The target is the stress responsive alpha-beta barrel domain protein Dabb, from Enterobacterales.

Target sequence: MIRHILLITFTAQASAAEIEQVKTAFLQMSENIEGVQAVEWGYNDSPEGKNAGFTHCVMMTFRDEQARQRYLPHPKHDELKAIFRPVLSDIIVLDYPVLSDNSRVQG

Starting nanobody: QLQLVESGGGLVQAGGSMRLSCAASGSISSNVMGWHRQAPGKQRELVAAIGGGNTYYDDSVKGRFTISRDNTKNTVYLQMNSLKVEDTAVYYCARYVINGGLTDYWGQGTQVTVSS

The predicted pose of the binder on its target:
């Protein structure tokens, strides 16, 4: 599995309706593209004040490297960019492979 | 049923200009609209998009292309300046509809050929 994490800041001109459309577009990627196993959308409500201006997070899980390779050039991903990029002010993208040795689950 | 019809394509010399139009059969004022292109043997790729008043351009066309729309005429435009041979493609207009499903509306495409 590969984790794909986006930290997002929207433009000042972005409406609530436009941001909702971006949310819906991201959440639909698990249905639109084979190997996108999970998509999560969150508002950054961290109380520590260490957000660096990022207000939203998208976390995606790809089944494997082939799934990520299908996603990036996929026509549905291009449609997502068409909806997203006009209202995007800033973004950080972080990807990593999910390894069992790097995980601890509390019982 | 929404219909999108592209026009304005043709043959143009490198360095020239061309304006594409996309006429919609219904209102587009509440939608994100976009232009995609497909060169021979390549995948269709996003060129530009326009939302409520915000625009996006692919890096390959930024500064040369301008997307705009006239909501009273239900029409989207792509002004293409400083055209390059690499811009040769079929150009498609799109409306993105996410609420209520995965339905995207595409036009039939218009050919743009840039000669050196």
């Amino acid at each position: 599995m590969i984790r794909h994490i986006l930290l997002i800041t929207f433009t000042a001109q972005a409406s609530a309706a436009e941001i909702e459309q971006v949310k819906t577009a991201f959440l639909q990627m698990s249905e639109n593209i084979e190997g996108v196993q999970a998509v999560e959308w969150g508002y950054n409500d961290s109380p520590e004040g260490k957000n660096a201006g990022f207000t939203h997070c998208v976390m995606m899980t790809f089944r494997d490297e082939q799934a990520r390779q299908r996603y990036l050039p996929h026509p549905k991903h291009d449609e997502l960019k068409a909806i997203f990029r006009p209202v995007l002010s800033d973004i950080i993208v972080l990807d990593y492979p999910v390894l069992s040795d790097n995980s601890r689950v509390q019982g | 049923q929404l219909q999108l019809v592209e026009s304005g394509g043709g043959l143009v010399q490198a360095g020239g200009s061309m304006r594409l139009s996309c006429a919609a059969s219904g209102s587009i004022s509440s939608n994100v609209m976009g232009w995609h292109r497909q060169a021979p043997g390549k995948q269709r790729e996003l060129v530009a998009a326009i939302g409520g008043g915000n625009t996006y351009y692919d890096d390959s066309v930024k500064g040369r292309f301008t997307i705009s729309r006239d909501n009273t005429k239900n029409t989207v435009y792509l002004q293409m300046n400083s055209l390059k041979v690499e811009d040769t493609a079929v150009y498609y207009c799109a409306r993105y509809v996410i609420n209520g499903g995965l339905t995207d509306y595409w036009g039939q495409g218009t050919q743009v050929t840039v000669s050196s």

All structures and binding effects here are computed, not measured.

Our first mutant has threonine in place of Tyr96, a CDR3 residue that rests against the target's helical Glu79, Ala82 and Ile83. This variant should bind far less tightly than the starting design, which remains our baseline. No reliable pose emerges, perhaps because threonine cannot cover the same surface.

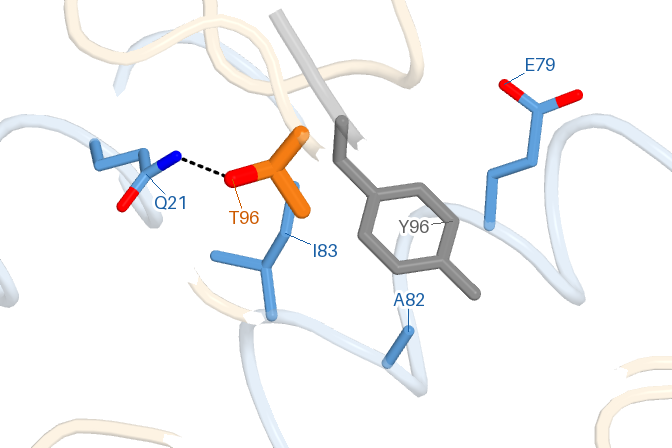
Threonine (orange) in place of Tyr96 (gray), with target Glu79, Ala82 and Ile83 (blue). In every panel, a dashed line is a polar contact in that particular model; some don't hold up in repeat predictions, and the text doesn't count them.

In CDR2, take threonine in place of Asn54, which touches the target's Pro86. The substitution is likely very detrimental to binding. The binder cannot be placed with confidence, so we can only suspect that a side chain branching next to the backbone fits poorly.

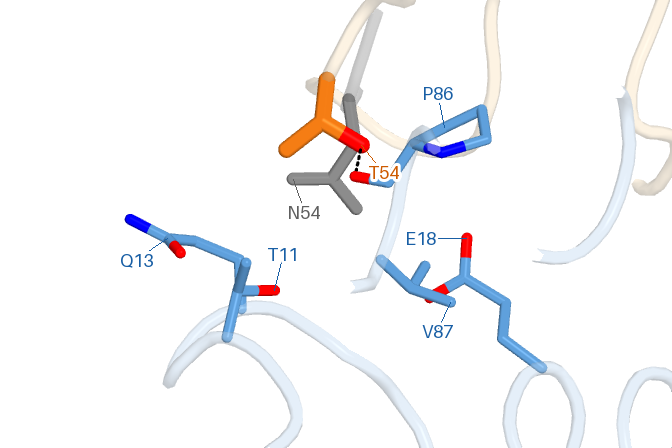
Threonine in place of Asn54, with target Thr11, Pro86 and Val87.

Nearby, consider serine in place of Gly51, which only grazes the target's Glu18 and Pro86. Predicted association is strongly favored, and this mutant becomes the baseline. Serine leans on Pro86 and hydrogen-bonds to Glu18, which loses its bond to the binder's Gly52 backbone. The small side chain probably fills a gap while giving the carboxylate a partner.

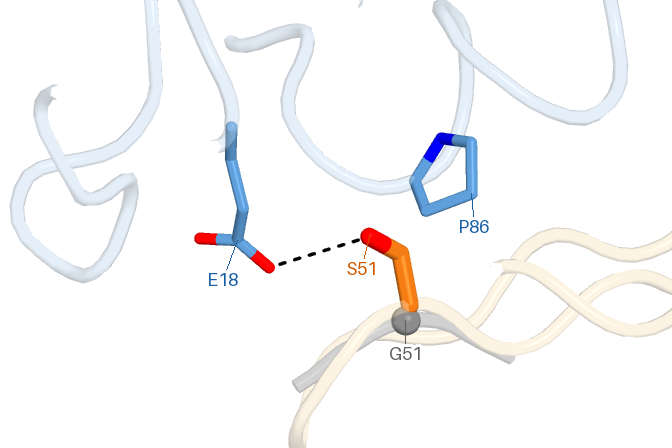
Serine in place of Gly51, with target Glu18 and Pro86.

Now we have lysine in place of Gly101, a CDR3 residue with no consistent target contact. This variant should bind about as well as the baseline, so glycine stays. Neighboring loop contacts rearrange, but the lysine merely brushes the target's Thr24 and Gln28, which may explain its small effect.

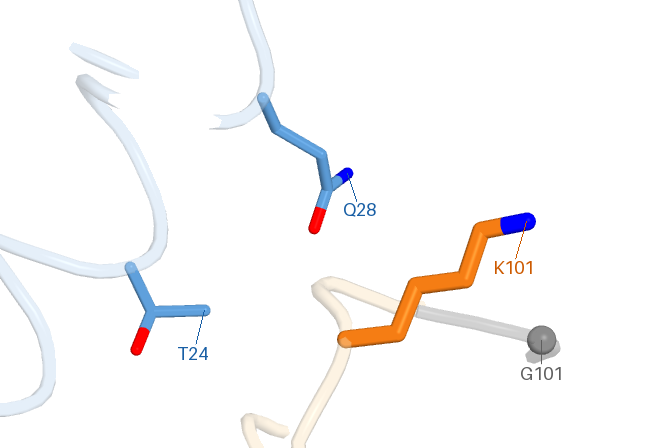
Lysine in place of Gly101, with target Thr24 and Gln28 and the old binder overlaid on the new pose.

What about leucine in place of Tyr56, whose ring in CDR2 lies against the target's Arg85 and Pro86? This is likely very harmful to binding. There is no dependable pose to inspect, though a purely nonpolar side chain may be a poor neighbor for the arginine.

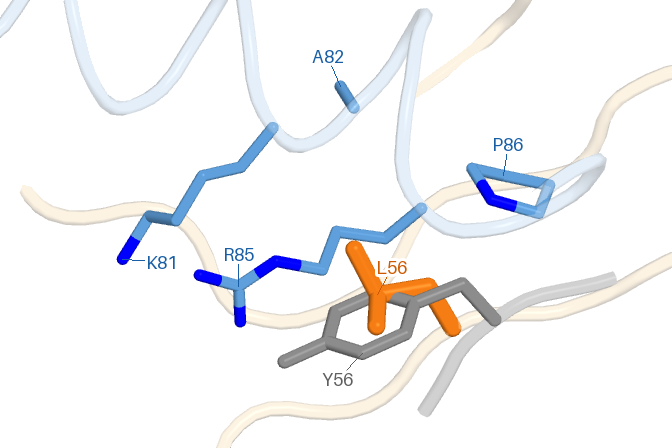
Leucine in place of Tyr56, with target Arg85 and Pro86.

Next comes tryptophan in place of Tyr96, the ring covering the target's Glu79, Ala82 and Ile83. Modelled association is strongly disfavored relative to the baseline, and the pose is uncertain. Aromatic character alone seems insufficient, and the larger ring may not fit.

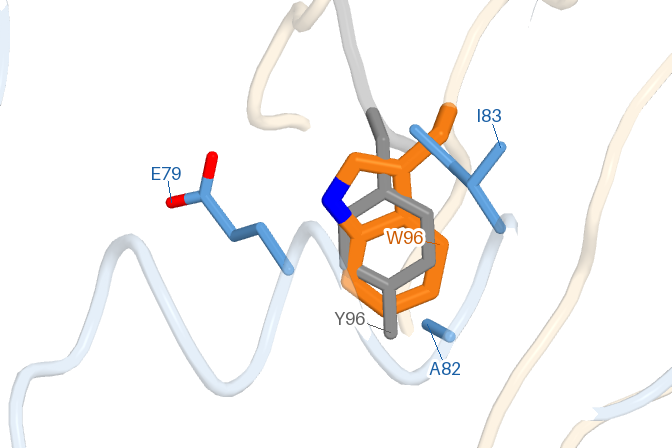
Tryptophan in place of Tyr96, with target Glu79, Ala82 and Ile83.

Take alanine in place of Ser51, which bonds to the target's Glu18 and touches its Pro86. This variant should bind less tightly than the baseline. Alanine keeps the proline contact but loses the hydrogen bond, suggesting that the hydroxyl itself contributes, although some CDR3 contacts also shift.

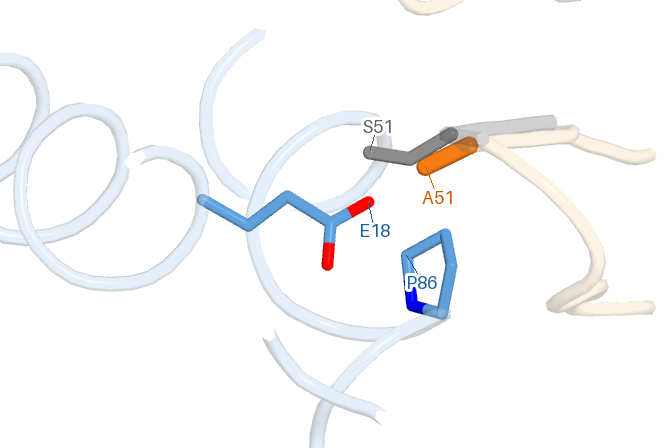
Alanine in place of Ser51, with target Glu18 and Pro86.

In CDR3, consider threonine in place of Asp104, which forms a salt bridge with the target's Lys76 and sits near its similarly charged Glu79. The substitution is likely beneficial for binding, and it joins Ser51 in the baseline. Threonine contacts Glu79 and hydrogen-bonds to it, so relieving repulsion plausibly outweighs losing the bridge. Elsewhere, the binder's Ile98 gives up contacts while its His36 and Leu102 gain some.

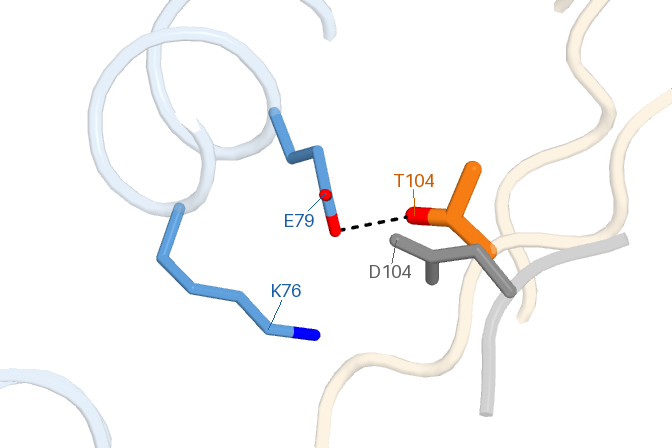
Threonine in place of Asp104, with target Lys76 and Glu79.

Back beside the target's Arg85 and Pro86, we have arginine in place of Tyr56. Computed association is strongly disfavored relative to the new baseline. Arginine keeps both contacts and even hydrogen-bonds to the target backbone at Arg85 and Leu88. The cost may come from neighboring positive charges, or from lost framework contacts, as the binder's Gln43 and Leu46 loosen their hold on the target's Pro73 and Asp78.

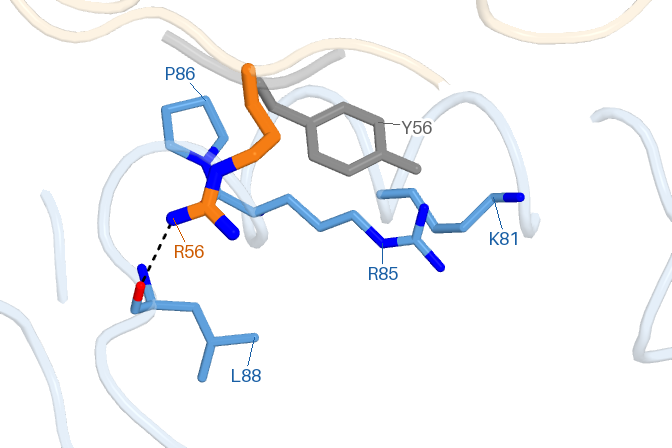
Arginine in place of Tyr56, with target Arg85, Pro86 and Leu88.

Next is glutamine in place of Gly101, which in this baseline skims the target's Thr24 and Gln28. The variant should bind about equally well, and is not kept. Glutamine makes the same faint contacts, consistent with a position at the edge of the interface.

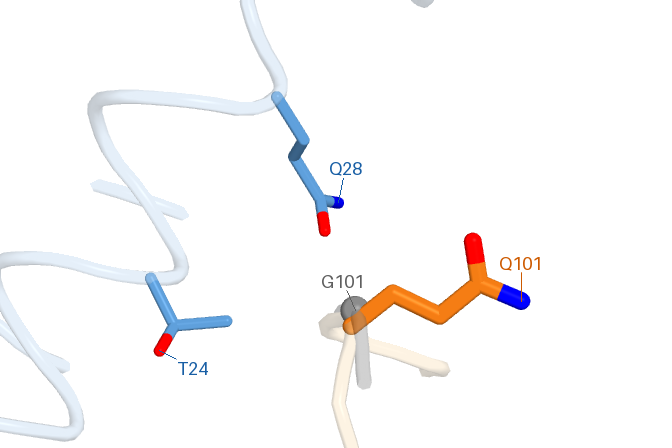
Glutamine in place of Gly101, with target Thr24 and Gln28.

With Ser51 and Thr104 present, we revisit threonine in place of Tyr96, which still meets the target's Glu79, Ala82 and Ile83. Again the substitution is likely very detrimental to binding. This time we have a pose: threonine reaches only Ile83, and surrounding contacts reshuffle. That supports the idea that tyrosine's reach across the helix matters.

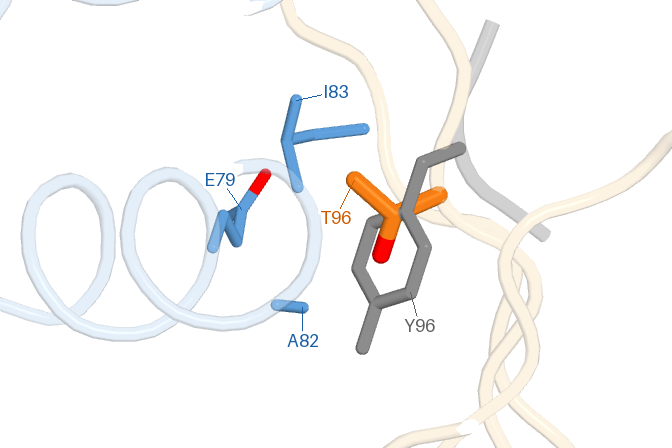
Threonine in place of Tyr96, with target Glu79, Ala82 and Ile83.

Now consider aspartate in place of Tyr56, against the target's Arg85 and Pro86. Predicted association is on par with the baseline, which keeps tyrosine. Aspartate preserves both contacts and forms a salt bridge with Arg85, although the binder's Lys62 now lies near that positive charge. The bridge may compensate for the missing ring, something neither leucine nor arginine can offer.

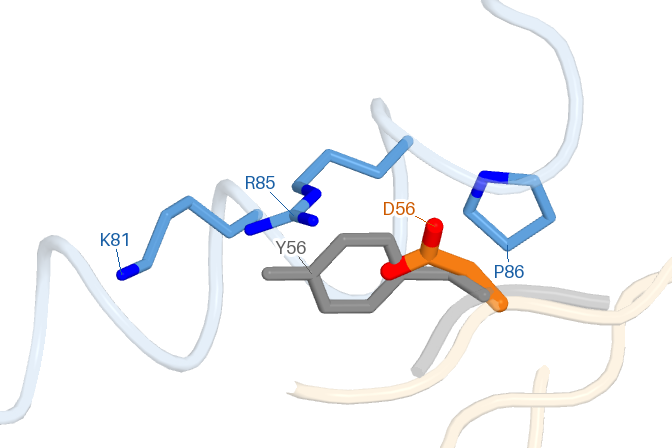
Aspartate in place of Tyr56, with target Lys81, Arg85 and Pro86.

In the same loop, take aspartate in place of Asn54, which rests on the target's Pro86. This variant should bind about as well as the baseline, and asparagine stays. Aspartate holds the proline contact and adds a hydrogen bond to the target's Thr11, while the binder's His36 leaves the target's Asp78. Its asparagine-like shape may be why it is tolerated where threonine was not.

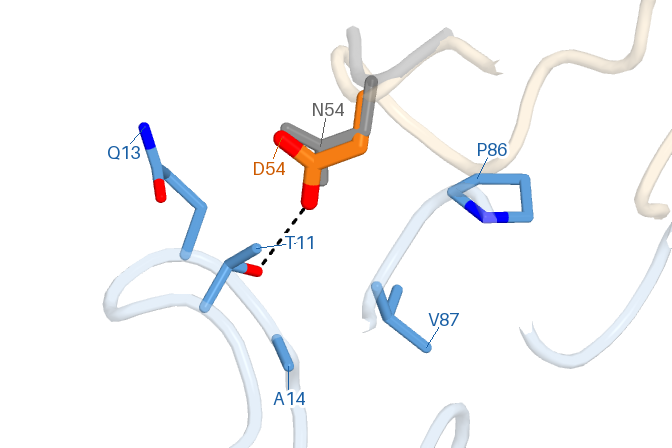
Aspartate in place of Asn54, with target Thr11 and Pro86.

One position along is isoleucine in place of Thr55, which scarcely reaches the target's Pro86. This is likely neutral for binding, and is not carried forward. Isoleucine hardly engages the proline either, and contacts gained and lost elsewhere may cancel out.

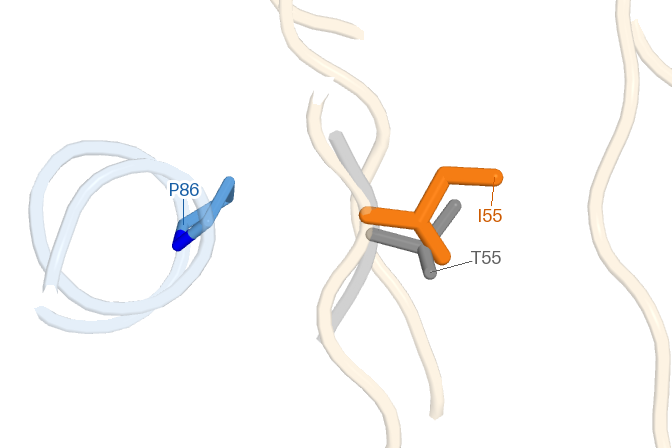
Isoleucine in place of Thr55, with target Pro86.

Returning to CDR3, we have serine in place of Ile98, which contacts the target's helical Gln21 and Thr24. Modelled association is on par with the baseline, so isoleucine remains. Serine keeps both contacts, though the binder's Leu102 loses some of its own. These polar partners apparently need no large hydrophobic side chain.

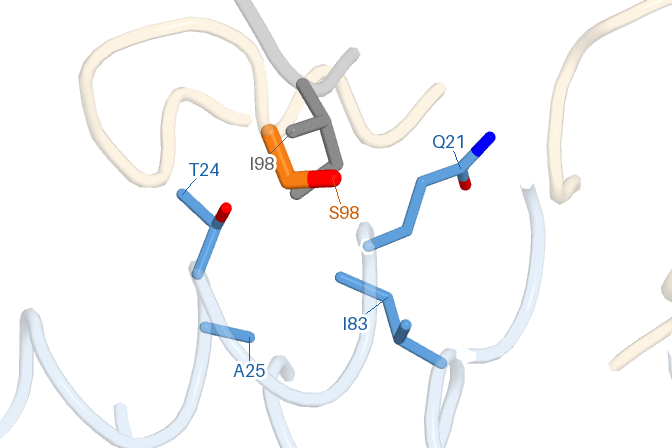
Serine in place of Ile98, with target Gln21 and Thr24.

Consider lysine in place of Thr104, the hydrogen-bond partner of the target's Glu79. This variant should bind far less tightly than the baseline. Lysine makes a salt bridge with Glu79, so its own contacts do not explain the result. Its length may disturb the framework, where His36 and Trp106 lose contact with the target's Asp78 and Glu79, respectively.

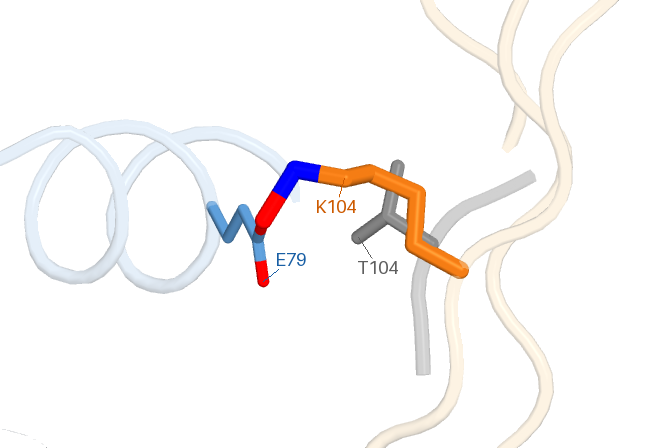
Lysine in place of Thr104, with target Glu79.

The best design in this series carries serine in place of Gly51 and threonine in place of Asp104, and is predicted to bind far better than the start.

Its sequence: QLQLVESGGGLVQAGGSMRLSCAASGSISSNVMGWHRQAPGKQRELVAAISGGNTYYDDSVKGRFTISRDNTKNTVYLQMNSLKVEDTAVYYCARYVINGGLTTYWGQGTQVTVSS

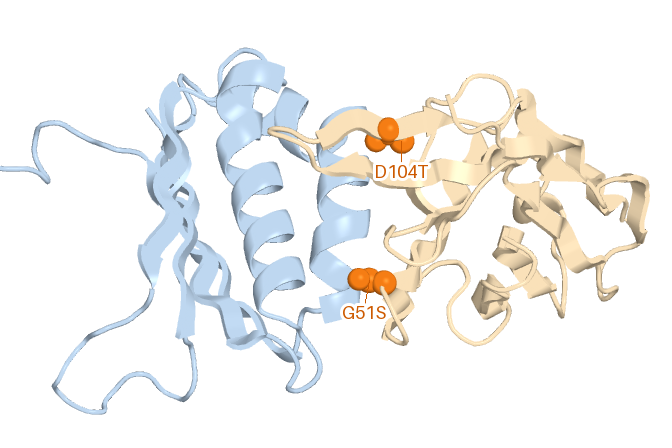
The final complex, with the target pale blue, the binder pale orange and the substituted side chains as orange spheres.

So what does this target want from a binder? The predictions favor covering its helical surface from Asp78 to Pro86, with the binder's Tyr96 spanning the middle and its Leu102 and framework His36, Gln43, Leu46 and Trp106 adding contacts. They favor small hydroxyl side chains facing the target's glutamates: Ser51 for Glu18, and Thr104 for Glu79. Near the target's Arg85 and Pro86, they favor tyrosine or aspartate at binder position 56, and asparagine or aspartate at 54. Binder positions 55, 98 and 101 tolerate the substitutions tried.

The predictions argue against threonine or tryptophan at 96, leucine or arginine at 56, threonine at 54, losing the hydroxyl at 51, and aspartate or especially lysine at 104. An added salt bridge or hydrogen bond is not enough by itself, and the fit of the surrounding interface appears to matter too.